Target, the N-terminal MTTase domain of the ribosomal protein uS12 methylthiotransferase RimO from Prochlorococcus marinus: SKVAFSHVGCEKNLVDTEHMQGLLDKEGYEVDSNINDANVVVVNTCSFIETAREESIRKILEYTNQGKEVIVAGCMAQHFKDELIREIPEIKGLVGTGDYQKIAKVLDRVEQ

Starting binder, a 112-residue nanobody: EVQLVESGGGLVQAGGSLRLSCVASGITDSNNRQAWYRQPPGNERDWVATIWKDIGVYADSVKGRFTVSRDNAKNTLYLQMNSLEPEDTATYYCWDKPNRIWGQGTLVTVSS

The predicted pose of the binder on its target:
């Protein structure tokens, strides 16, 4: 299956994105997909500063309105979980900070 | 009881601007995801714009011309429509995601 990653802003998030991509590659997922070509998008979010939080929200809303199967990872998944579930129930999975090793398991559930 | 009331529609020449308002009663949560939809004559409702946490996203057909915003003190959702075209003619509706309610609609007619 094709999985695209979208990450917000900081060098820490890029490293976490690369870690998750490596885990998924080991499980046979096609990572490095163009976002336009993938049905599943993992948005690795940041909420350390307001502009990063705003960009994270914009990406989540954009991809869900495009009909993508969105998984939200990172700071927003950790700190805004209840609001995300209530306001964007379309989100297919949430992976908080420190839980990145679970990304393959979450994607297996989405693909079923 | 929650109600949404749209206003600001009318007849406008192509190239003109309008600002629509949607006043909410009974909604006090400023974190609600809210949206504008439109229904052209004889057609289904089409998504126009969504706002959540003051972050707006837009359909491709209106990007750069329309701006969604919210005044939380007045419980009012706005749609600023610039550079209007005849194909923007429609009844415009506001939508509140958590309460799953629509407004009554306001008619916008764009003449050449």

The site spans a helical stretch of the target from Glu50 to Gln66 and a second patch, where helical Arg86 and Glu87 lead into the loop residues Ile88, Pro89 and Glu90. Residues are numbered sequentially along each chain, not by an antibody scheme.

All structures and changes in binding described here are computed, and none has been confirmed by measurement. Each design makes substitutions in the parent, the best binder so far, and is compared with it.

## Design 1

What does Asn31→Phe/Thr50→Ile/Gly56→Ile do to the starting binder?

Prediction: It underperforms in silico. In the parent, Asn31 (CDR1) grazes target Glu83 and Glu87, while Thr50 and Gly56 (CDR2) lie just within reach of target Asn65 and Arg58, respectively. The design has no reliable pose, and these faint contacts do not reveal which substitution is costly.

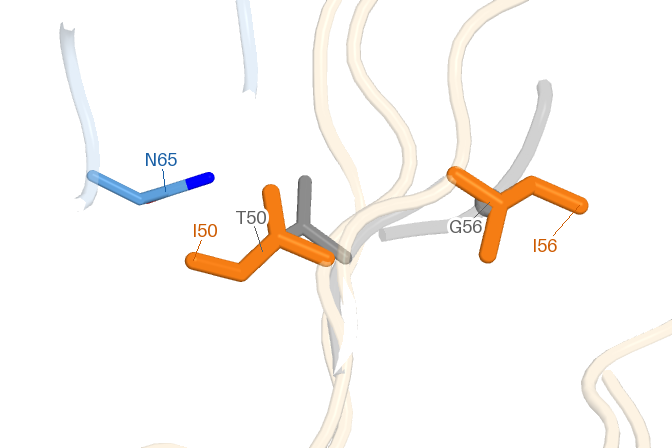
Thr50→Ile and Gly56→Ile near target Asn65, with the variant laid onto the parent's pose (old side chains gray, new ones orange, target residues blue). The close-ups each come from a single predicted structure, whose polar contacts are dashed; only those that persist from model to model count as bonds in the text.

## Design 2

How does Arg33→His/Lys53→Pro/Gly56→Ser fare?

Prediction: The set is predicted to destabilize the complex. In the parent, Arg33 (CDR1) hydrogen-bonds with target Glu87 and forms a salt bridge with Glu90. Lys53 (CDR2) rests on target Ile57 and pairs with Glu83, while Gly56 makes little contact. No dependable pose emerges, perhaps because two positive charges facing glutamates disappear together.

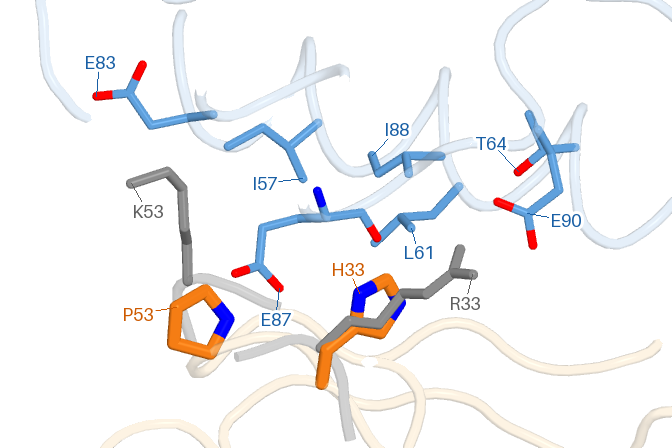
Arg33→His and Lys53→Pro, with target residues including Glu83, Glu87 and Glu90.

## Design 3

What follows from Trp52→Ile/Lys53→Arg?

Prediction: This design underperforms the parent in silico. The parent's Trp52 (CDR2) bridges both parts of the site, touching target Ile57, Leu61, Glu83, Leu84, Glu87 and Ile88. Isoleucine offers less surface and branches near the backbone, while arginine keeps the charge of Lys53 in a different shape. Either could matter, and the new pose is too uncertain to say.

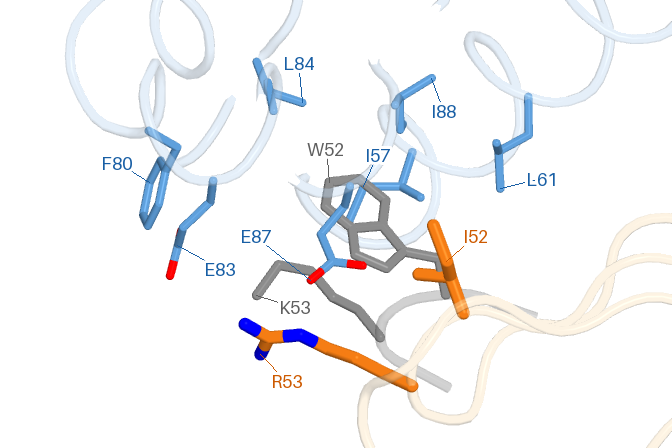
Trp52→Ile and Lys53→Arg, with target residues including Ile57, Leu61, Glu83 and Ile88.

## Design 4

What is the effect of Asp29→Gly/Asn31→His in CDR1?

Prediction: Computed stability is essentially unchanged, and the parent stays. The salt bridge from Asp29 to target Arg86 is lost, as is the packing of binder Trp52 on target Ile88. Neither new residue holds a steady contact. Asp29 and the lightly engaged Asn31 therefore seem to contribute little.

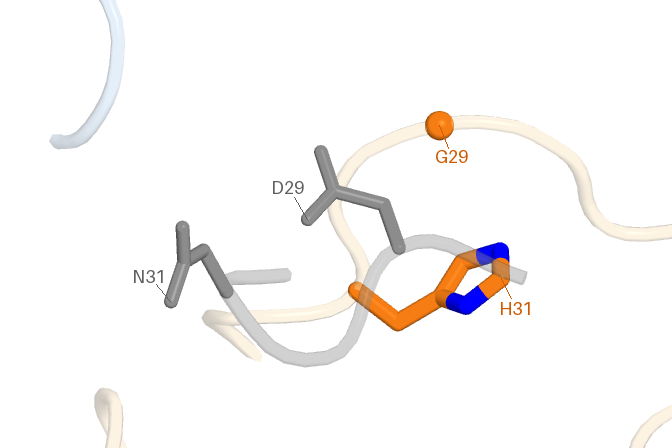
Asp29→Gly and Asn31→His, with the old binder laid onto the new pose and no target residue close enough to draw.

## Design 5

Where does Arg33→Gly/Ile55→Pro/Val57→Tyr leave the complex?

Prediction: It is predicted to destabilize the complex severely. In the parent's CDR2, Ile55 lies against target Glu54, Ile57 and Arg58, and Val57 against target Arg58 and Leu61. The design alters both and also removes the Arg33 side chain that pairs with target Glu90. It yields no credible pose, and the blame cannot be divided.

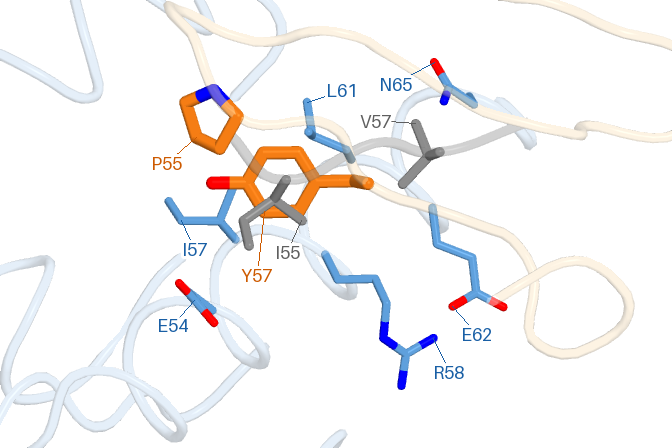
Val57→Tyr and Ile55→Pro, with target residues including Glu54, Ile57, Arg58 and Leu61.

## Design 6

What happens with Asp29→Glu/Ile55→Pro?

Prediction: The pair underperforms by a wide margin in silico, and its pose is unresolved. Glutamate keeps the charge that faced target Arg86, and Design 4 tolerated losing that salt bridge altogether. Proline is thus the likelier cause: it restricts the backbone and may spoil the packing that Ile55 made on the target helix.

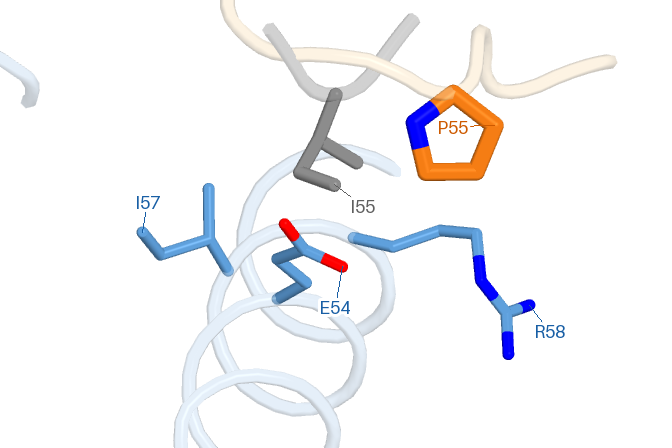
Ile55→Pro beside target Glu54, Ile57 and Arg58.

## Design 7

What does Val57→Glu do alone?

Prediction: Strong destabilization is predicted, with no trustworthy pose. Valine sat against target Arg58 and Leu61. Although glutamate could in principle pair with that arginine, it probably forces a longer, charged side chain into a snug spot beside the leucine and near target Glu62.

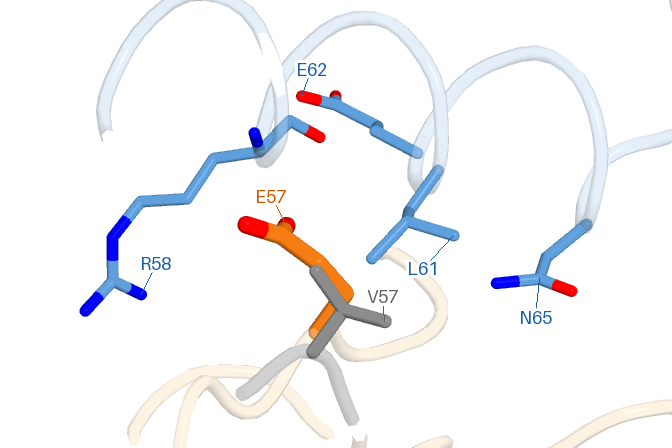
Val57→Glu with target Arg58, Leu61, Glu62 and Asn65.

## Design 8

How does Arg33→His/Trp52→Arg/Lys97→His compare with the parent?

Prediction: In silico, it underperforms. Three contact residues change at once: Arg33 with its salt bridge to target Glu90, Trp52 with its broad packing, and Lys97 (CDR3), which rested on target Pro89. The pose is uncertain. A charge among the target's nonpolar residues may be unfavorable, as may the loss of Arg33, but neither is isolated.

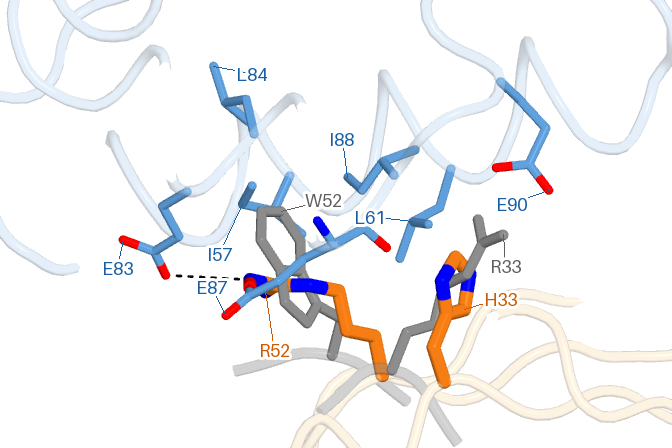
Trp52→Arg and Arg33→His, with target residues including Leu61, Glu87, Ile88 and Glu90.

## Design 9

What about Val57→Met?

Prediction: Methionine is predicted to destabilize the complex, though less than glutamate did. It is nonpolar, like the valine that packed on target Arg58 and Leu61, yet gives no reliable pose. Charge is therefore probably only part of the problem here, and space may be limited.

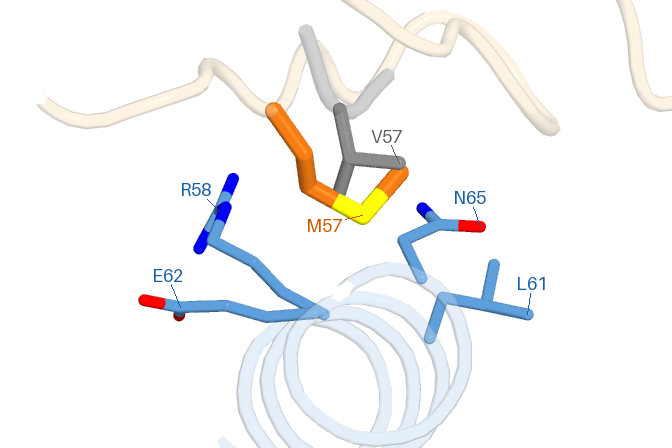
Val57→Met with target Arg58, Leu61, Glu62 and Asn65.

## Design 10

What does Gly56→Ile do by itself?

Prediction: It outperforms the starting binder in silico and becomes the parent. Like glycine, isoleucine only brushes target Arg58, so its contacts do not explain the gain. It may help shape CDR2. In hindsight, the setback in Design 1 probably involved Asn31→Phe or Thr50→Ile.

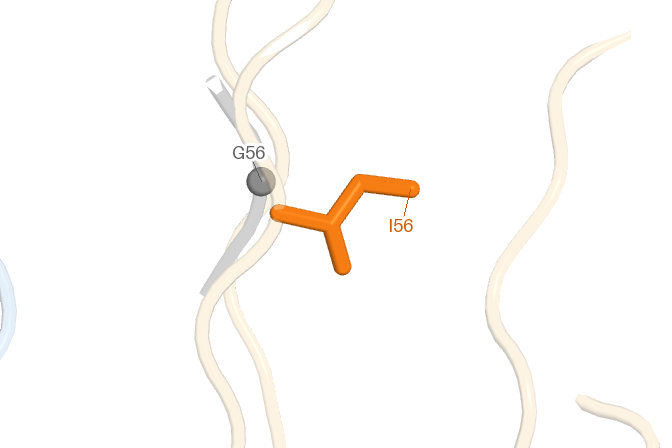
Gly56→Ile, with no target residue close enough to draw.

## Design 11

How does the complex respond to Ile55→Val?

Prediction: The design performs on a par with the parent in silico and is not carried forward. Valine, one carbon smaller, preserves the packing on target Glu54, Ile57 and Arg58. Elsewhere, binder Trp52 trades target Leu61 for Leu84, and framework Lys63 loses a salt bridge with target Glu62. Either branched side chain appears to suit this position.

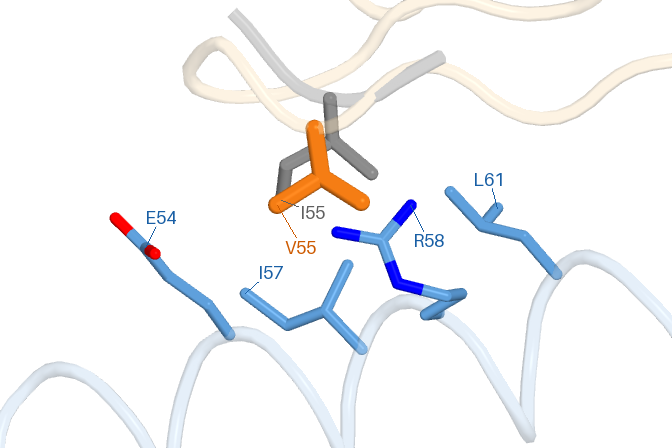
Ile55→Val with target Glu54, Ile57, Arg58 and Leu61.

## Design 12

What results from Lys53→Phe?

Prediction: This substitution is predicted to destabilize the complex sharply. The parent's lysine forms a salt bridge with target Glu83, which a neutral aromatic ring cannot replace. Lost charge or added bulk could be responsible, but no dependable pose is available to distinguish them.

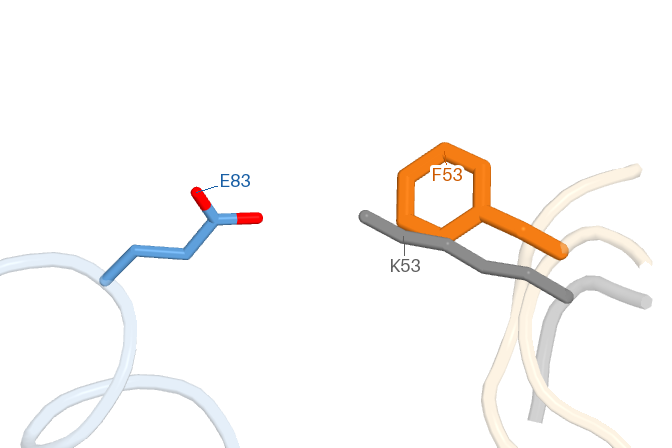
Lys53→Phe beside target Glu83.

## Design 13

How does Thr50→Asn perform?

Prediction: It underperforms in silico. In the current parent, Thr50 hydrogen-bonds to target Asn65. Asparagine can also form hydrogen bonds, but its different reach and missing methyl group may fit poorly. This is tentative, since the design's pose is unresolved.

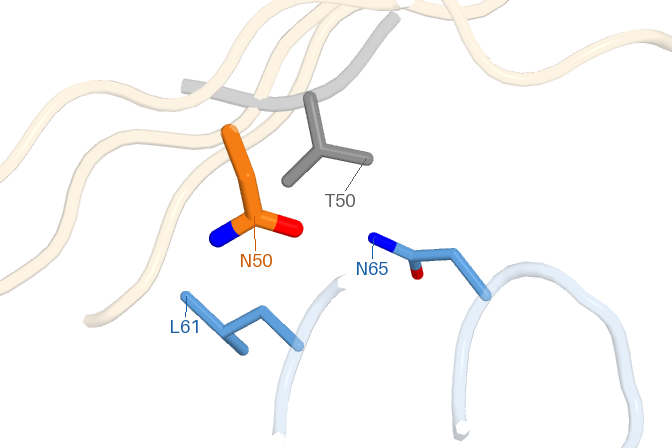
Thr50→Asn with target Leu61 and Asn65.

## Design 14

What is the outcome of Val57→Ala/Pro98→Gln?

Prediction: The pair is predicted to stabilize the complex and is carried forward. Where valine packed on target Arg58 and Leu61, alanine only skims them and Glu62. Position 98 (CDR3) has no steady contact before or after.

Binder Trp47, in the framework, gains contact with target Glu62, and Trp52 gains target Glu83 but loses Leu61. Binder Thr50 loses its hydrogen bond to target Asn65. A smaller residue at 57 may let the binder resettle, consistent with the poorer results for longer ones, although Pro98→Gln could also contribute.

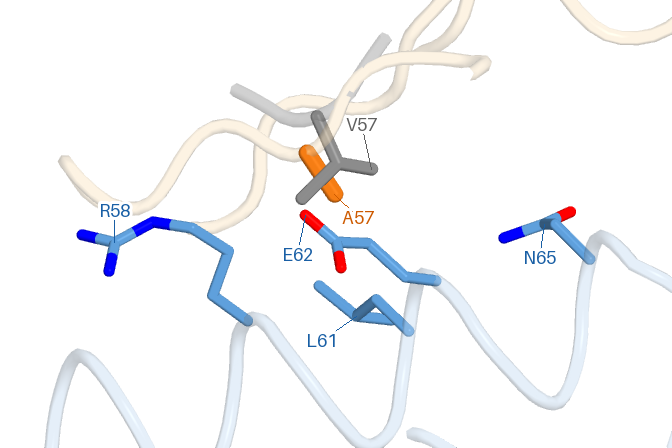
Val57→Ala with target Arg58, Leu61, Glu62 and Asn65.

## Design 15

What does Trp52→Leu/Ile55→Val/Tyr58→Arg do in CDR2?

Prediction: It outperforms the parent in silico and replaces it. Leu52 keeps tryptophan's contacts with target Glu87 and Ile88 but gives up Ile57 and Glu83. Val55 retains isoleucine's packing, and the new binder Arg58, like tyrosine, hardly reaches target Glu62. Binder Ala57 now packs on target Leu61, while binder Ile56 loses a backbone hydrogen bond to target Arg58.

No single substitution can be credited, though Ile55→Val was neutral in an earlier parent. Position 52 evidently does not require an aromatic ring in this setting.

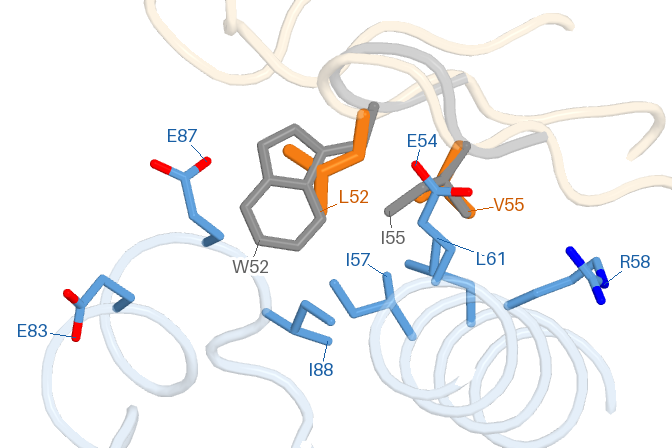
Trp52→Leu and Ile55→Val, with target residues including Glu54, Ile57, Glu87 and Ile88.

## Design 16

What is the effect of Asp54→Arg?

Prediction: The charge reversal is predicted to stabilize the complex, making this the new parent. Binder Asp54 (CDR2) sat close to target Glu54, placing two negative charges together. Arginine forms a salt bridge with that glutamate, so the gain probably comes from turning repulsion into attraction.

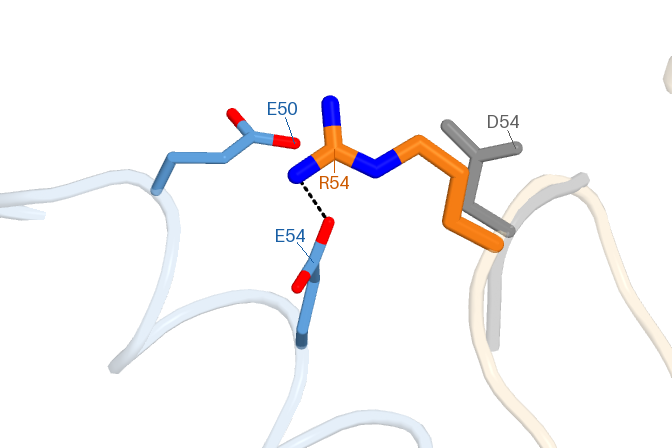
Asp54→Arg with target Glu50 and Glu54.

## Design 17

How does Arg33→Leu fare?

Prediction: It greatly underperforms in silico, with no credible pose. The parent's arginine hydrogen-bonds to the backbone of target Glu87 and pairs with Glu90, and a leucine side chain can do neither. This suggests that Arg33 is an anchor, in keeping with the poorer results of every other design that replaced it.

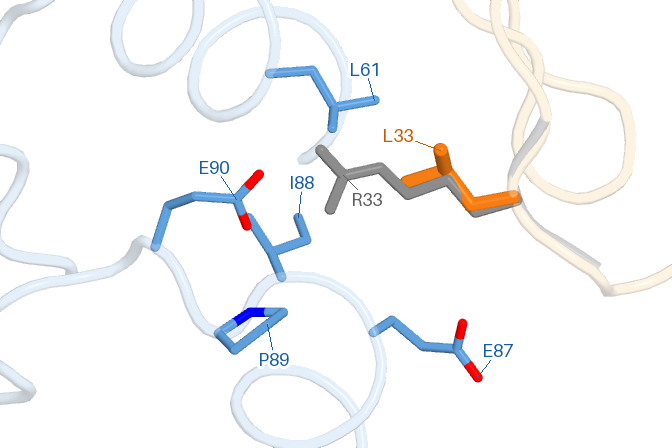
Arg33→Leu, with the variant laid onto the parent's pose and target residues including Glu87, Pro89 and Glu90.

## The best design and what the target favors

Design 16 is the best overall. It far outperforms the starting binder in silico and has a confidently modelled interface. It carries Trp52→Leu/Asp54→Arg/Ile55→Val/Gly56→Ile/Val57→Ala/Tyr58→Arg/Pro98→Gln.

Final sequence: EVQLVESGGGLVQAGGSLRLSCVASGITDSNNRQAWYRQPPGNERDWVATILKRVIARADSVKGRFTVSRDNAKNTLYLQMNSLEPEDTATYYCWDKQNRIWGQGTLVTVSS

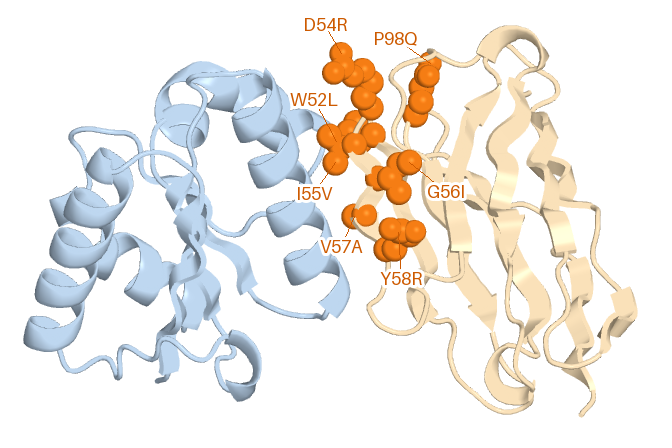
The whole final complex, with the target pale blue, the binder pale orange and side chains that differ from the start as orange spheres.

The predictions favor positive charges facing the target's glutamates: binder Arg33 at target Glu90 and the Glu87 backbone, and binder Arg54 at target Glu54. Lysine is also favored at binder position 53, although its earlier salt bridge is not among the final contacts. Binder Lys63 pairs with target Glu62, despite lying near target Arg58, and binder Lys97 hydrogen-bonds to the backbone of target Arg86 while resting on Glu87 and Pro89.

For packing, they favor modest, mostly nonpolar side chains. Binder Leu52 covers target Glu87 and Ile88, valine or isoleucine at 55 lies along the target helix, and binder Thr50 and Ala57 meet target Leu61. Binder Trp47 adds contact with target Glu62 and Asn65, and isoleucine is favored over glycine at binder position 56 despite little direct contact.

On the binder, the predictions argue against replacing Arg33, an acidic residue at 54, phenylalanine at 53, asparagine at 50, long or charged side chains at 57 and, probably, proline at 55.